Mutating a nanobody against acyl carrier protein

The starting design is a 118-residue nanobody (VHH) modelled against acyl carrier protein, with residues numbered sequentially along each chain rather than by an antibody scheme. All structures and binding outcomes here come from computation, not measurement.

Target sequence: MSYVEAIAQVVSERTGYKAEDITADHTFAELGIDSLDTVELMMALEDVLGFEIELDQAVRTVGELDAFLQGMQG

Starting design: EVQLVESGGGLVQPGGSLRLSCAASGYPFSEIAHGWYRQAPGKGREFVAAIDDRGRTLYADSVKGRFTISRDNSKNTVYLQMNSLRAEDTAVYYCAAIIVPEGLIMYWGQGTQVTVSS

Backbone model:
């Protein structure tokens, strides 16, 4: 299951970007995500997805976070 | 080498208080956001509190009004003041460094045990 749409929605709520303009290729740096935005992003994603997210590697893009989340679910 | 060492955990009765410390080294501490997470037996790790380089804070709803995160850049240390502790707060508490400039990455300490029991 892809999580890109959920990630894009959560990012759009914390930045000036529209969810429809956010793609898997975007880096979080390009989207202006700061450290507290990261925490809120993860909390919001946990709430939407129904499981805890334990990042143990660097993820730079929306697509990399999606792949990480898919790996957590198997 | 990034290093995070938690301390201050222990056994405390419900309604009690503890202050956790997280000593950090190996990175520009004053420029980096930090957080506290916890993991109860049989559960996943959950967010507790975070503080950024500008002193802005964020708390999980379950701890708002009871826990306070703070930082001391002169000591490279993050603190978590835990008041009005409940049995549900029993967990291993982890300090984290939240580094974002080139990607999302979190470094974790080894944790300190907090046990709230009669």
């Amino acid at each position: 299951m892809s999580y890109v749409e959920a990630i894009a929605q959560v990012v759009s709520e914390r930045t000036g970007y529209k969810a429809e303009d956010i793609t898997a290729d975007h880096t979080f740096a390009e989207l202006g995500i700061d450290s507290l935005d990261t925490v809120e992003l993860m909390m919001a994603l946990e709430d939407v997805l129904g499981f805890e997210i334990e990042l143990d590697q660097a993820v730079r893009t929306v697509g990399e976070l999606d792949a990480f989340l898919q790996g957590m679910q198997g | 080498e990034v290093q995070l060492v938690e301390s201050g955990g222990g056994l405390v009765q419900p309604g009690g208080s503890l202050r956790l410390s997280c000593a950090a080294s190996g990175y520009p501490f004053s420029e980096i956001a930090h957080g506290w997470y916890r993991q109860a037996p049989g559960k996943g790790r959950e967010f507790v509190a975070a503080i950024d380089d500008r002193g802005r804070t964020l708390y999980a709803d379950s701890v708002k009004g009871r826990f306070t995160i703070s930082r001391d850049n002169s000591k490279n240390t993050v603190y978590l003041q835990m008041n009005s502790l409940r049995a549900e707060d029993t967990a291993v508490y982890y300090c984290a460094a939240i580094i974002v400039p080139e990607g999302l990455i979190m470094y974790w300490g080894q944790g300190t045990q907090v046990t709230v029991s009669s």

The binder's CDR3 spans a helix and neighboring loops: Ile98 and Val100 rest on target Ser35 and Thr38, and Ile105 on target Gln57 and Ala58. Binder Leu104 meets target Phe28, Thr38 and Val59, with a backbone hydrogen bond to Val59. In CDR2, Arg54 and Arg56 form salt bridges with target Asp34, Asp52 touches target Leu36, and Leu58 lies against target Val39 and Glu40. From the framework, Phe47 covers target Val39 and Met43, and Arg45 reaches target Glu54.

1. Q: Binder Ala50, in CDR2, grazes target Leu36 and Val39. Does A50K make the binder stick better?

A: No, predicted binding is worse, and the starting design stays. The complex cannot be modelled with confidence. A long, charged lysine probably fits poorly beside these hydrophobic residues.

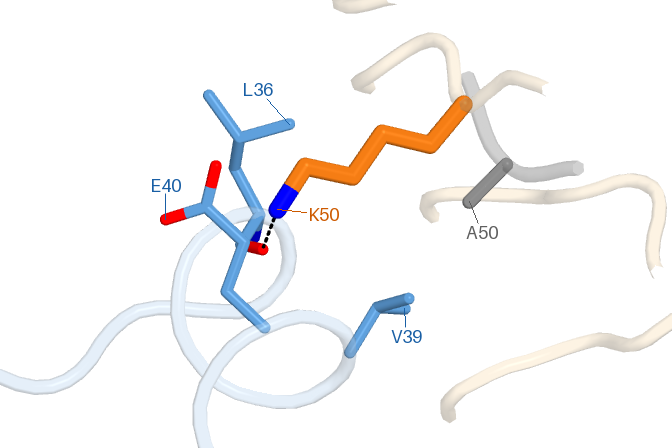
A50K is shown near target Leu36, Val39 and Glu40, with the old side chain gray, the new one orange and target residues blue. Dashes in these pictures mark polar contacts in a single prediction; the discussion ignores those that don't recur across predictions.

2. Q: Binder Leu104, in CDR3, nestles against target Phe28, Thr38 and Val59. How does L104I change affinity?

A: Predicted affinity is about unchanged, so leucine stays. Isoleucine keeps those contacts and the backbone hydrogen bond, and adds target Leu55. The two similarly sized hydrophobic residues seem interchangeable in this design.

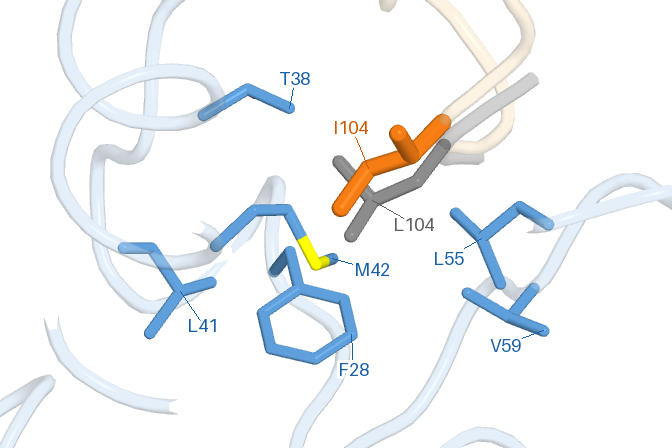
L104I is shown with target Phe28, Thr38, Leu41, Met42, Leu55 and Val59.

3. Q: Binder Glu102, in CDR3, only skims target Arg60. Does binding rise after E102D?

A: No, it stays flat in the prediction, and the mutation is dropped. Asp102 makes a hydrogen bond to target Arg60 involving the backbone, which may gain little over bonding with water.

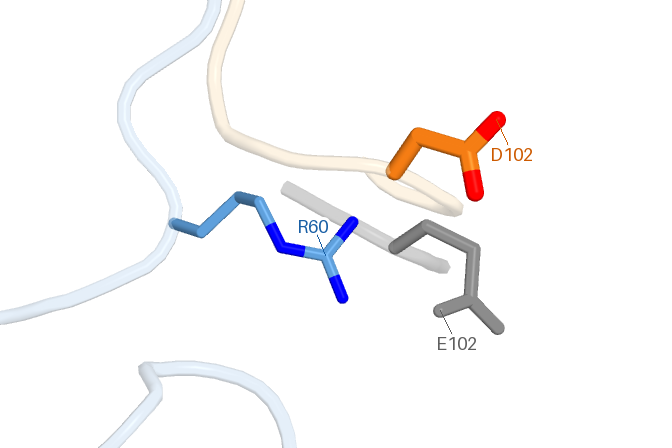
E102D is shown beside target Arg60.

4. Q: Binder Leu58, in CDR2, lies against target Val39 and Glu40. Would L58Y be a stronger or a weaker candidate?

A: Weaker, the prediction suggests, so leucine remains. No reliable binding arrangement emerges. The larger, rigid ring may not sit against the helix as leucine does.

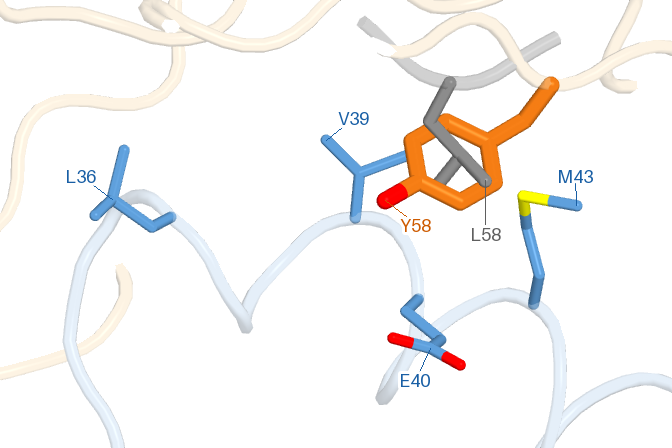
L58Y is shown with target Leu36, Val39, Glu40 and Met43.

5. Q: Binder Met106, in CDR3, brushes target Leu55. How should M106F rank against the best design so far?

A: Above it in predicted binding, and M106F is carried forward. Phe106 settles against target Thr38, Met42 and Leu55. Its broad ring likely covers a mostly hydrophobic patch that methionine hardly reaches.

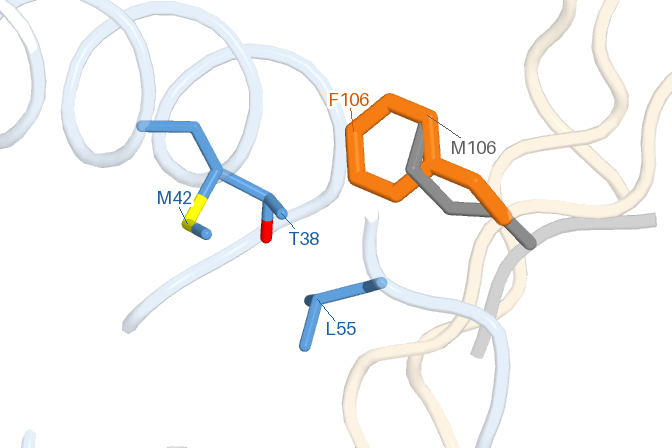
M106F is shown with target Thr38, Met42 and Leu55.

6. Q: Binder Gly103, in CDR3, has only faint contact with target Val59 and Arg60. If the binder carried G103Y, would binding get stronger?

A: No, it is expected to stay about the same, and glycine is kept. Tyr103 leans on target Ala58 and Arg60, so there is room for a ring, but extra contact here apparently adds little.

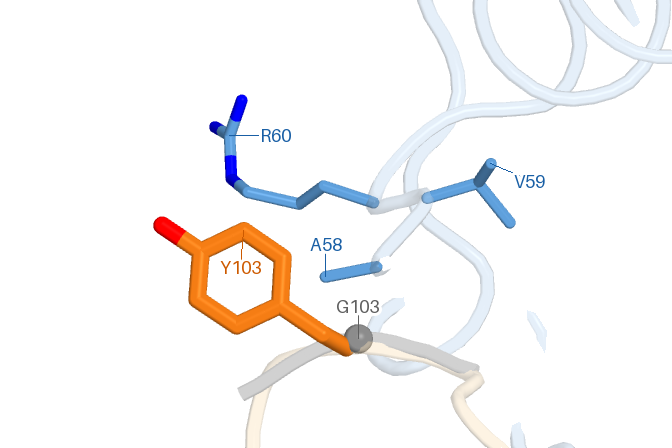
G103Y is shown with target Ala58, Val59 and Arg60.

7. Q: With Phe106 in place, binder Leu104 still touches target Phe28, Thr38 and Val59. Does L104I make this binder stick better?

A: No, predicted binding stays roughly where it was, and leucine stays. Ile104 trades side-chain contact with target Val59 for Leu55, keeping the backbone hydrogen bond. Binder Ile98 loses target Thr38 and binder Phe106 loses target Met42, so gains and losses may cancel.

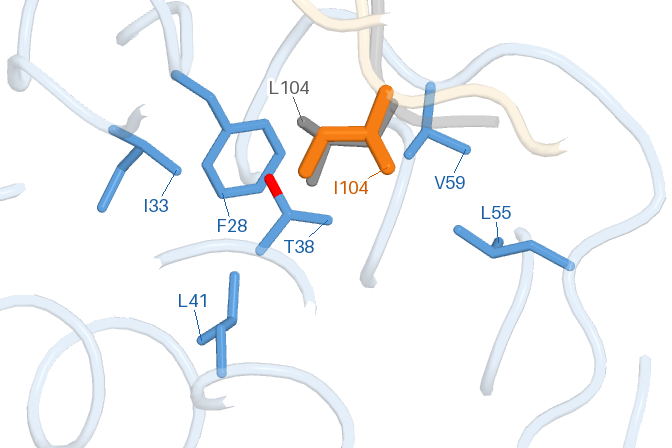
L104I is shown with target Phe28, Ile33, Thr38, Leu41, Leu55 and Val59.

8. Q: Binder Ala33, in CDR1, just reaches target Ser35. How does A33M change affinity?

A: It lowers predicted affinity, and the mutation is dropped. Met33 presses on target Ser35, Leu36 and Val39, and binder Arg56 gains target Leu36, but binder Ile98 loses target Ser35 and Thr38. The added bulk probably pushes CDR3 from its place on the helix.

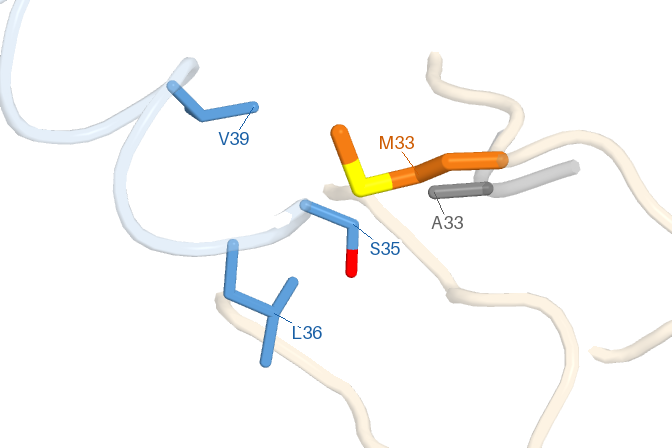
A33M is shown with target Ser35, Leu36 and Val39.

9. Q: Binder Ala33 again sits lightly against target Ser35. Does binding rise after A33G?

A: Yes, it rises in the prediction, and A33G joins M106F in the best design so far. Gly33 still only grazes target Ser35, while binder Asp52 comes near target Asp34, normally an unfavorable pairing of like charges. The contacts do not explain the gain, though less bulk may let the helix settle closer.

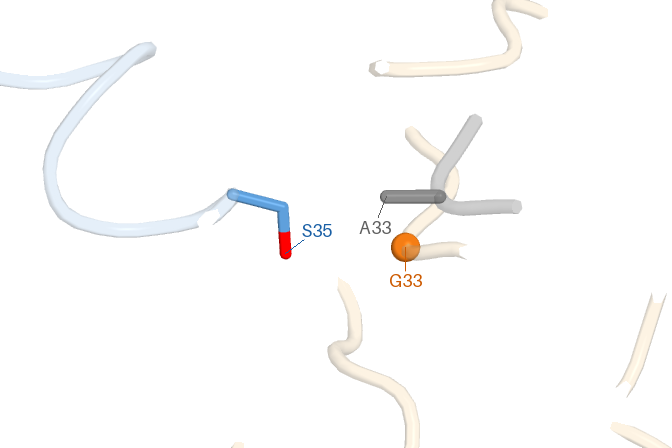
A33G is shown beside target Ser35.

10. Q: Binder Leu104 remains against target Phe28, Thr38 and Val59. Would L104Y be a stronger or a weaker candidate?

A: Far weaker, by prediction, so it is dropped. Tyr104 keeps the old contacts, touches target Ile33 and hydrogen-bonds to its backbone. Binder Arg45 gains a backbone-mediated hydrogen bond with target Glu52, while binder Val100 loses target Asp34. These changes do not explain so large a fall; perhaps a big, polar-tipped ring strains a site suited to smaller aliphatic residues.

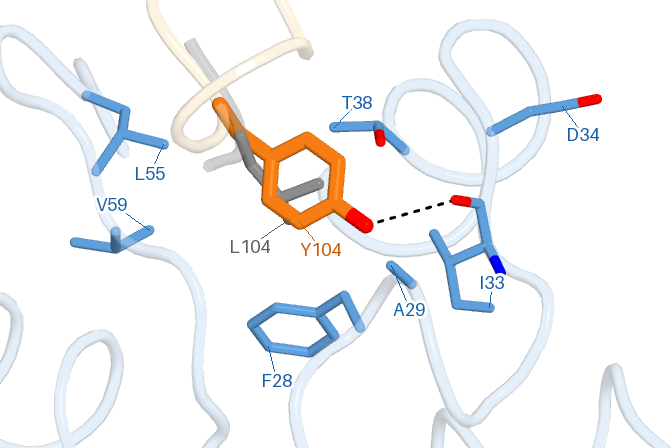
L104Y is shown with target Phe28, Ala29, Ile33, Asp34, Thr38, Leu55 and Val59.

11. Q: Binder Ile51, in CDR2, makes glancing contact with target Leu36. How should I51V rank against the best design so far?

A: Level with it in predicted binding, so isoleucine stays. Val51 is just as marginal to the interface, which probably makes the lost carbon unimportant.

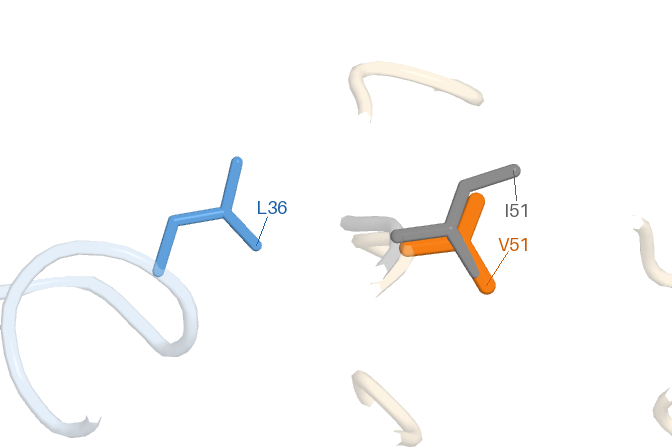
I51V is shown near target Leu36.

12. Q: Binder Ile51 still hardly meets target Leu36. If the binder carried I51T, would binding get stronger?

A: No, modelled binding stays about the same, and the mutation is not kept. Thr51 only brushes target Ser35 and Leu36. This position seems too peripheral for a polar group to matter.

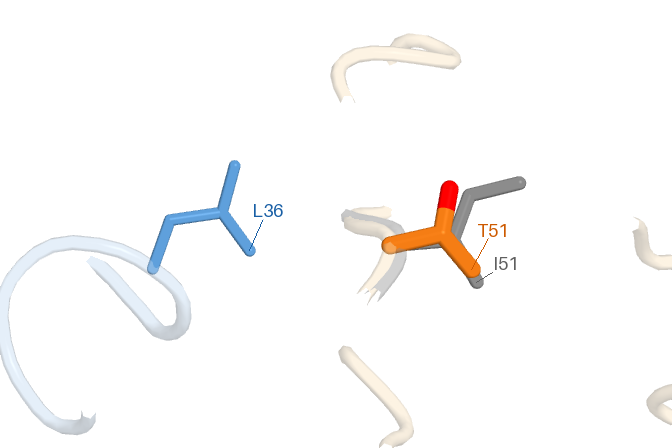
I51T is shown near target Leu36.

13. Q: In the design carrying Gly33 and Phe106, binder Leu58 rests on target Val39 and Glu40. Does L58Y make it stick better?

A: No, predicted binding is far worse, and leucine is retained. Tyr58 holds on to target Glu40 but loses Val39. Both tyrosine results suggest that leucine's hydrophobic fit against that valine matters.

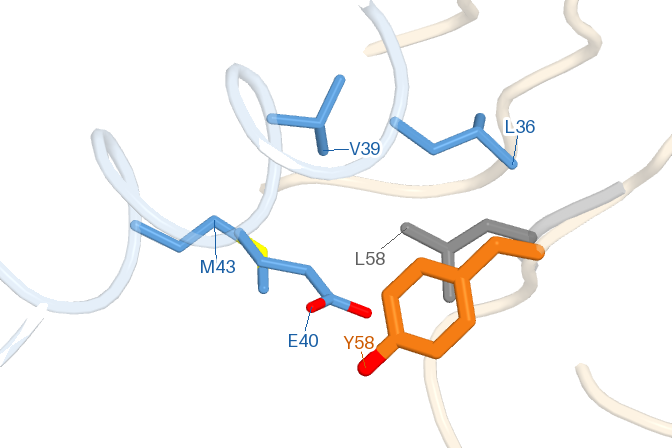
L58Y is shown with target Leu36, Val39, Glu40 and Met43.

14. Q: In that same design, binder Leu104 contacts target Phe28, Thr38 and Val59. How does L104I change affinity here?

A: It raises predicted affinity, and L104I is carried forward. Ile104 lies against target Phe28, Thr38 and Leu55 and keeps the backbone hydrogen bond to Val59, while binder Val100 loses target Asp34. Isoleucine makes the same contacts in design 7 without benefit, so they alone do not explain the gain. It may depend on binder Gly33, the only sequence difference.

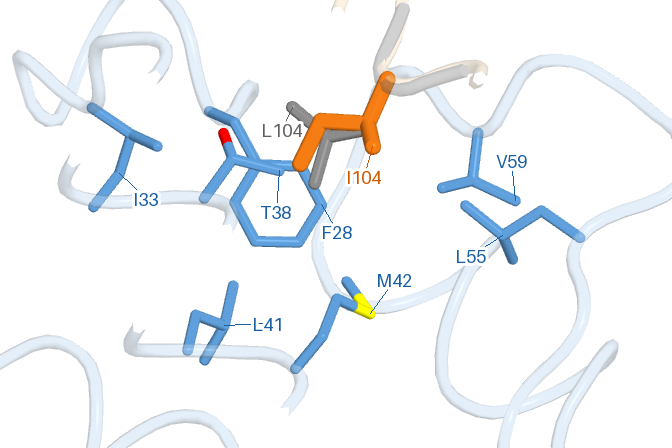
L104I is shown with target Phe28, Ile33, Thr38, Leu41, Met42, Leu55 and Val59.

15. Q: Binder Ile105, in CDR3, lies along target Leu55, Gln57 and Ala58. Does binding rise after I105G?

A: No, predicted binding falls sharply, so isoleucine stays. Gly105 scarcely reaches those residues, although binder Val100 regains target Asp34. Removing the side chain probably uncovers the target loop and may loosen CDR3.

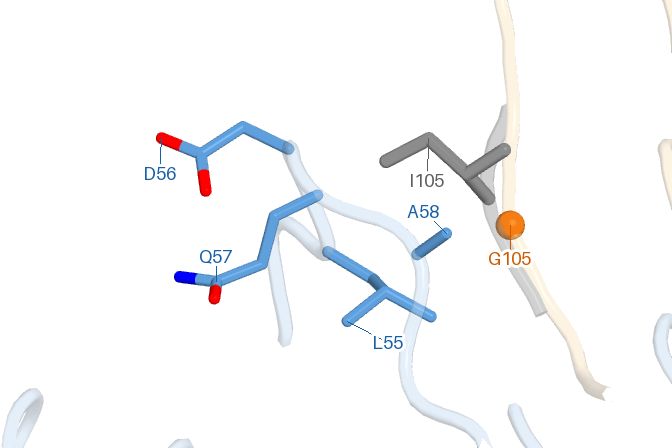
I105G is shown with target Leu55, Asp56, Gln57 and Ala58.

16. Q: Binder Phe106 sits against target Thr38 and Met42. Would F106I be a stronger or a weaker candidate?

A: Weaker, the model suggests, and phenylalanine remains. Ile106 makes no consistent contact with the target. As with methionine, hydrophobicity alone seems insufficient without the ring's shape and reach.

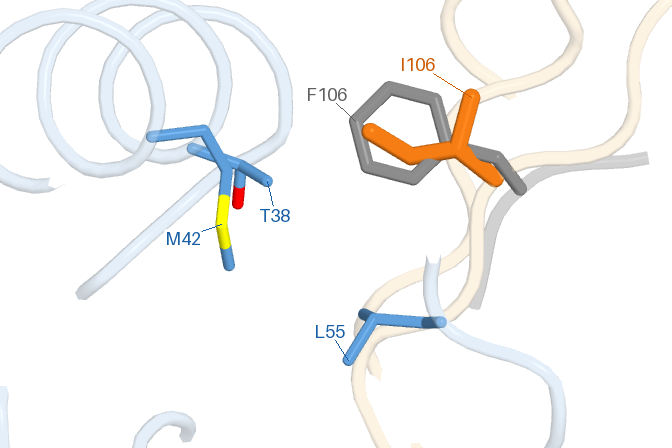
F106I is shown with target Thr38, Met42 and Leu55.

The best design overall is design 14, carrying A33G, L104I and M106F. Its predicted binding is far better than the starting design's, though the modelled interface is only moderately confident.

Final design: EVQLVESGGGLVQPGGSLRLSCAASGYPFSEIGHGWYRQAPGKGREFVAAIDDRGRTLYADSVKGRFTISRDNSKNTVYLQMNSLRAEDTAVYYCAAIIVPEGIIFYWGQGTQVTVSS

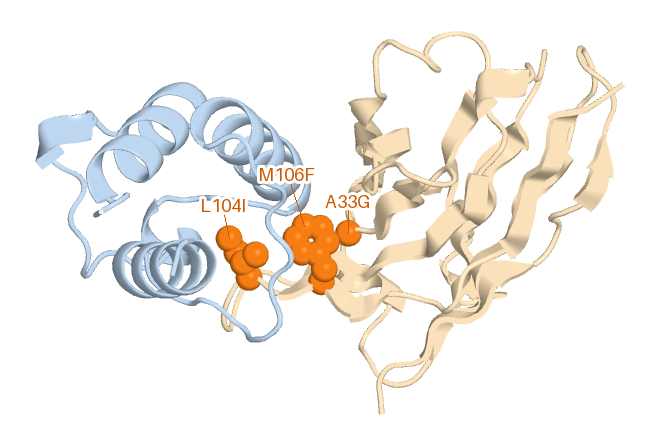
The whole final complex is shown with the target pale blue, the binder pale orange and side chains that differ from the start as orange spheres.

For this target, the predictions favor a hydrophobic CDR3 with well-matched shapes. At binder position 104 they favor a branched aliphatic residue against target Phe28, Thr38 and Leu55, with its backbone bonded to Val59; isoleucine beats leucine only in the design with Gly33. They also favor isoleucine at 105 along target Leu55, Gln57 and Ala58, phenylalanine at 106 against target Thr38 and Met42, leucine at 58 over target Val39, and glycine at 33 beside target Ser35.

Binder Phe47 and Ile98 also cover the helix, and binder Arg45 and Arg56 form salt bridges with target Glu54 and Asp34 respectively, but no mutation tests their worth. Binder positions 51, 102 and 103 tolerate the changes tried without predicted gain. The predictions disfavor lysine at binder position 50, methionine at 33, tyrosine at 58 or 104, glycine at 105 and isoleucine at 106, even where the new side chain adds contacts.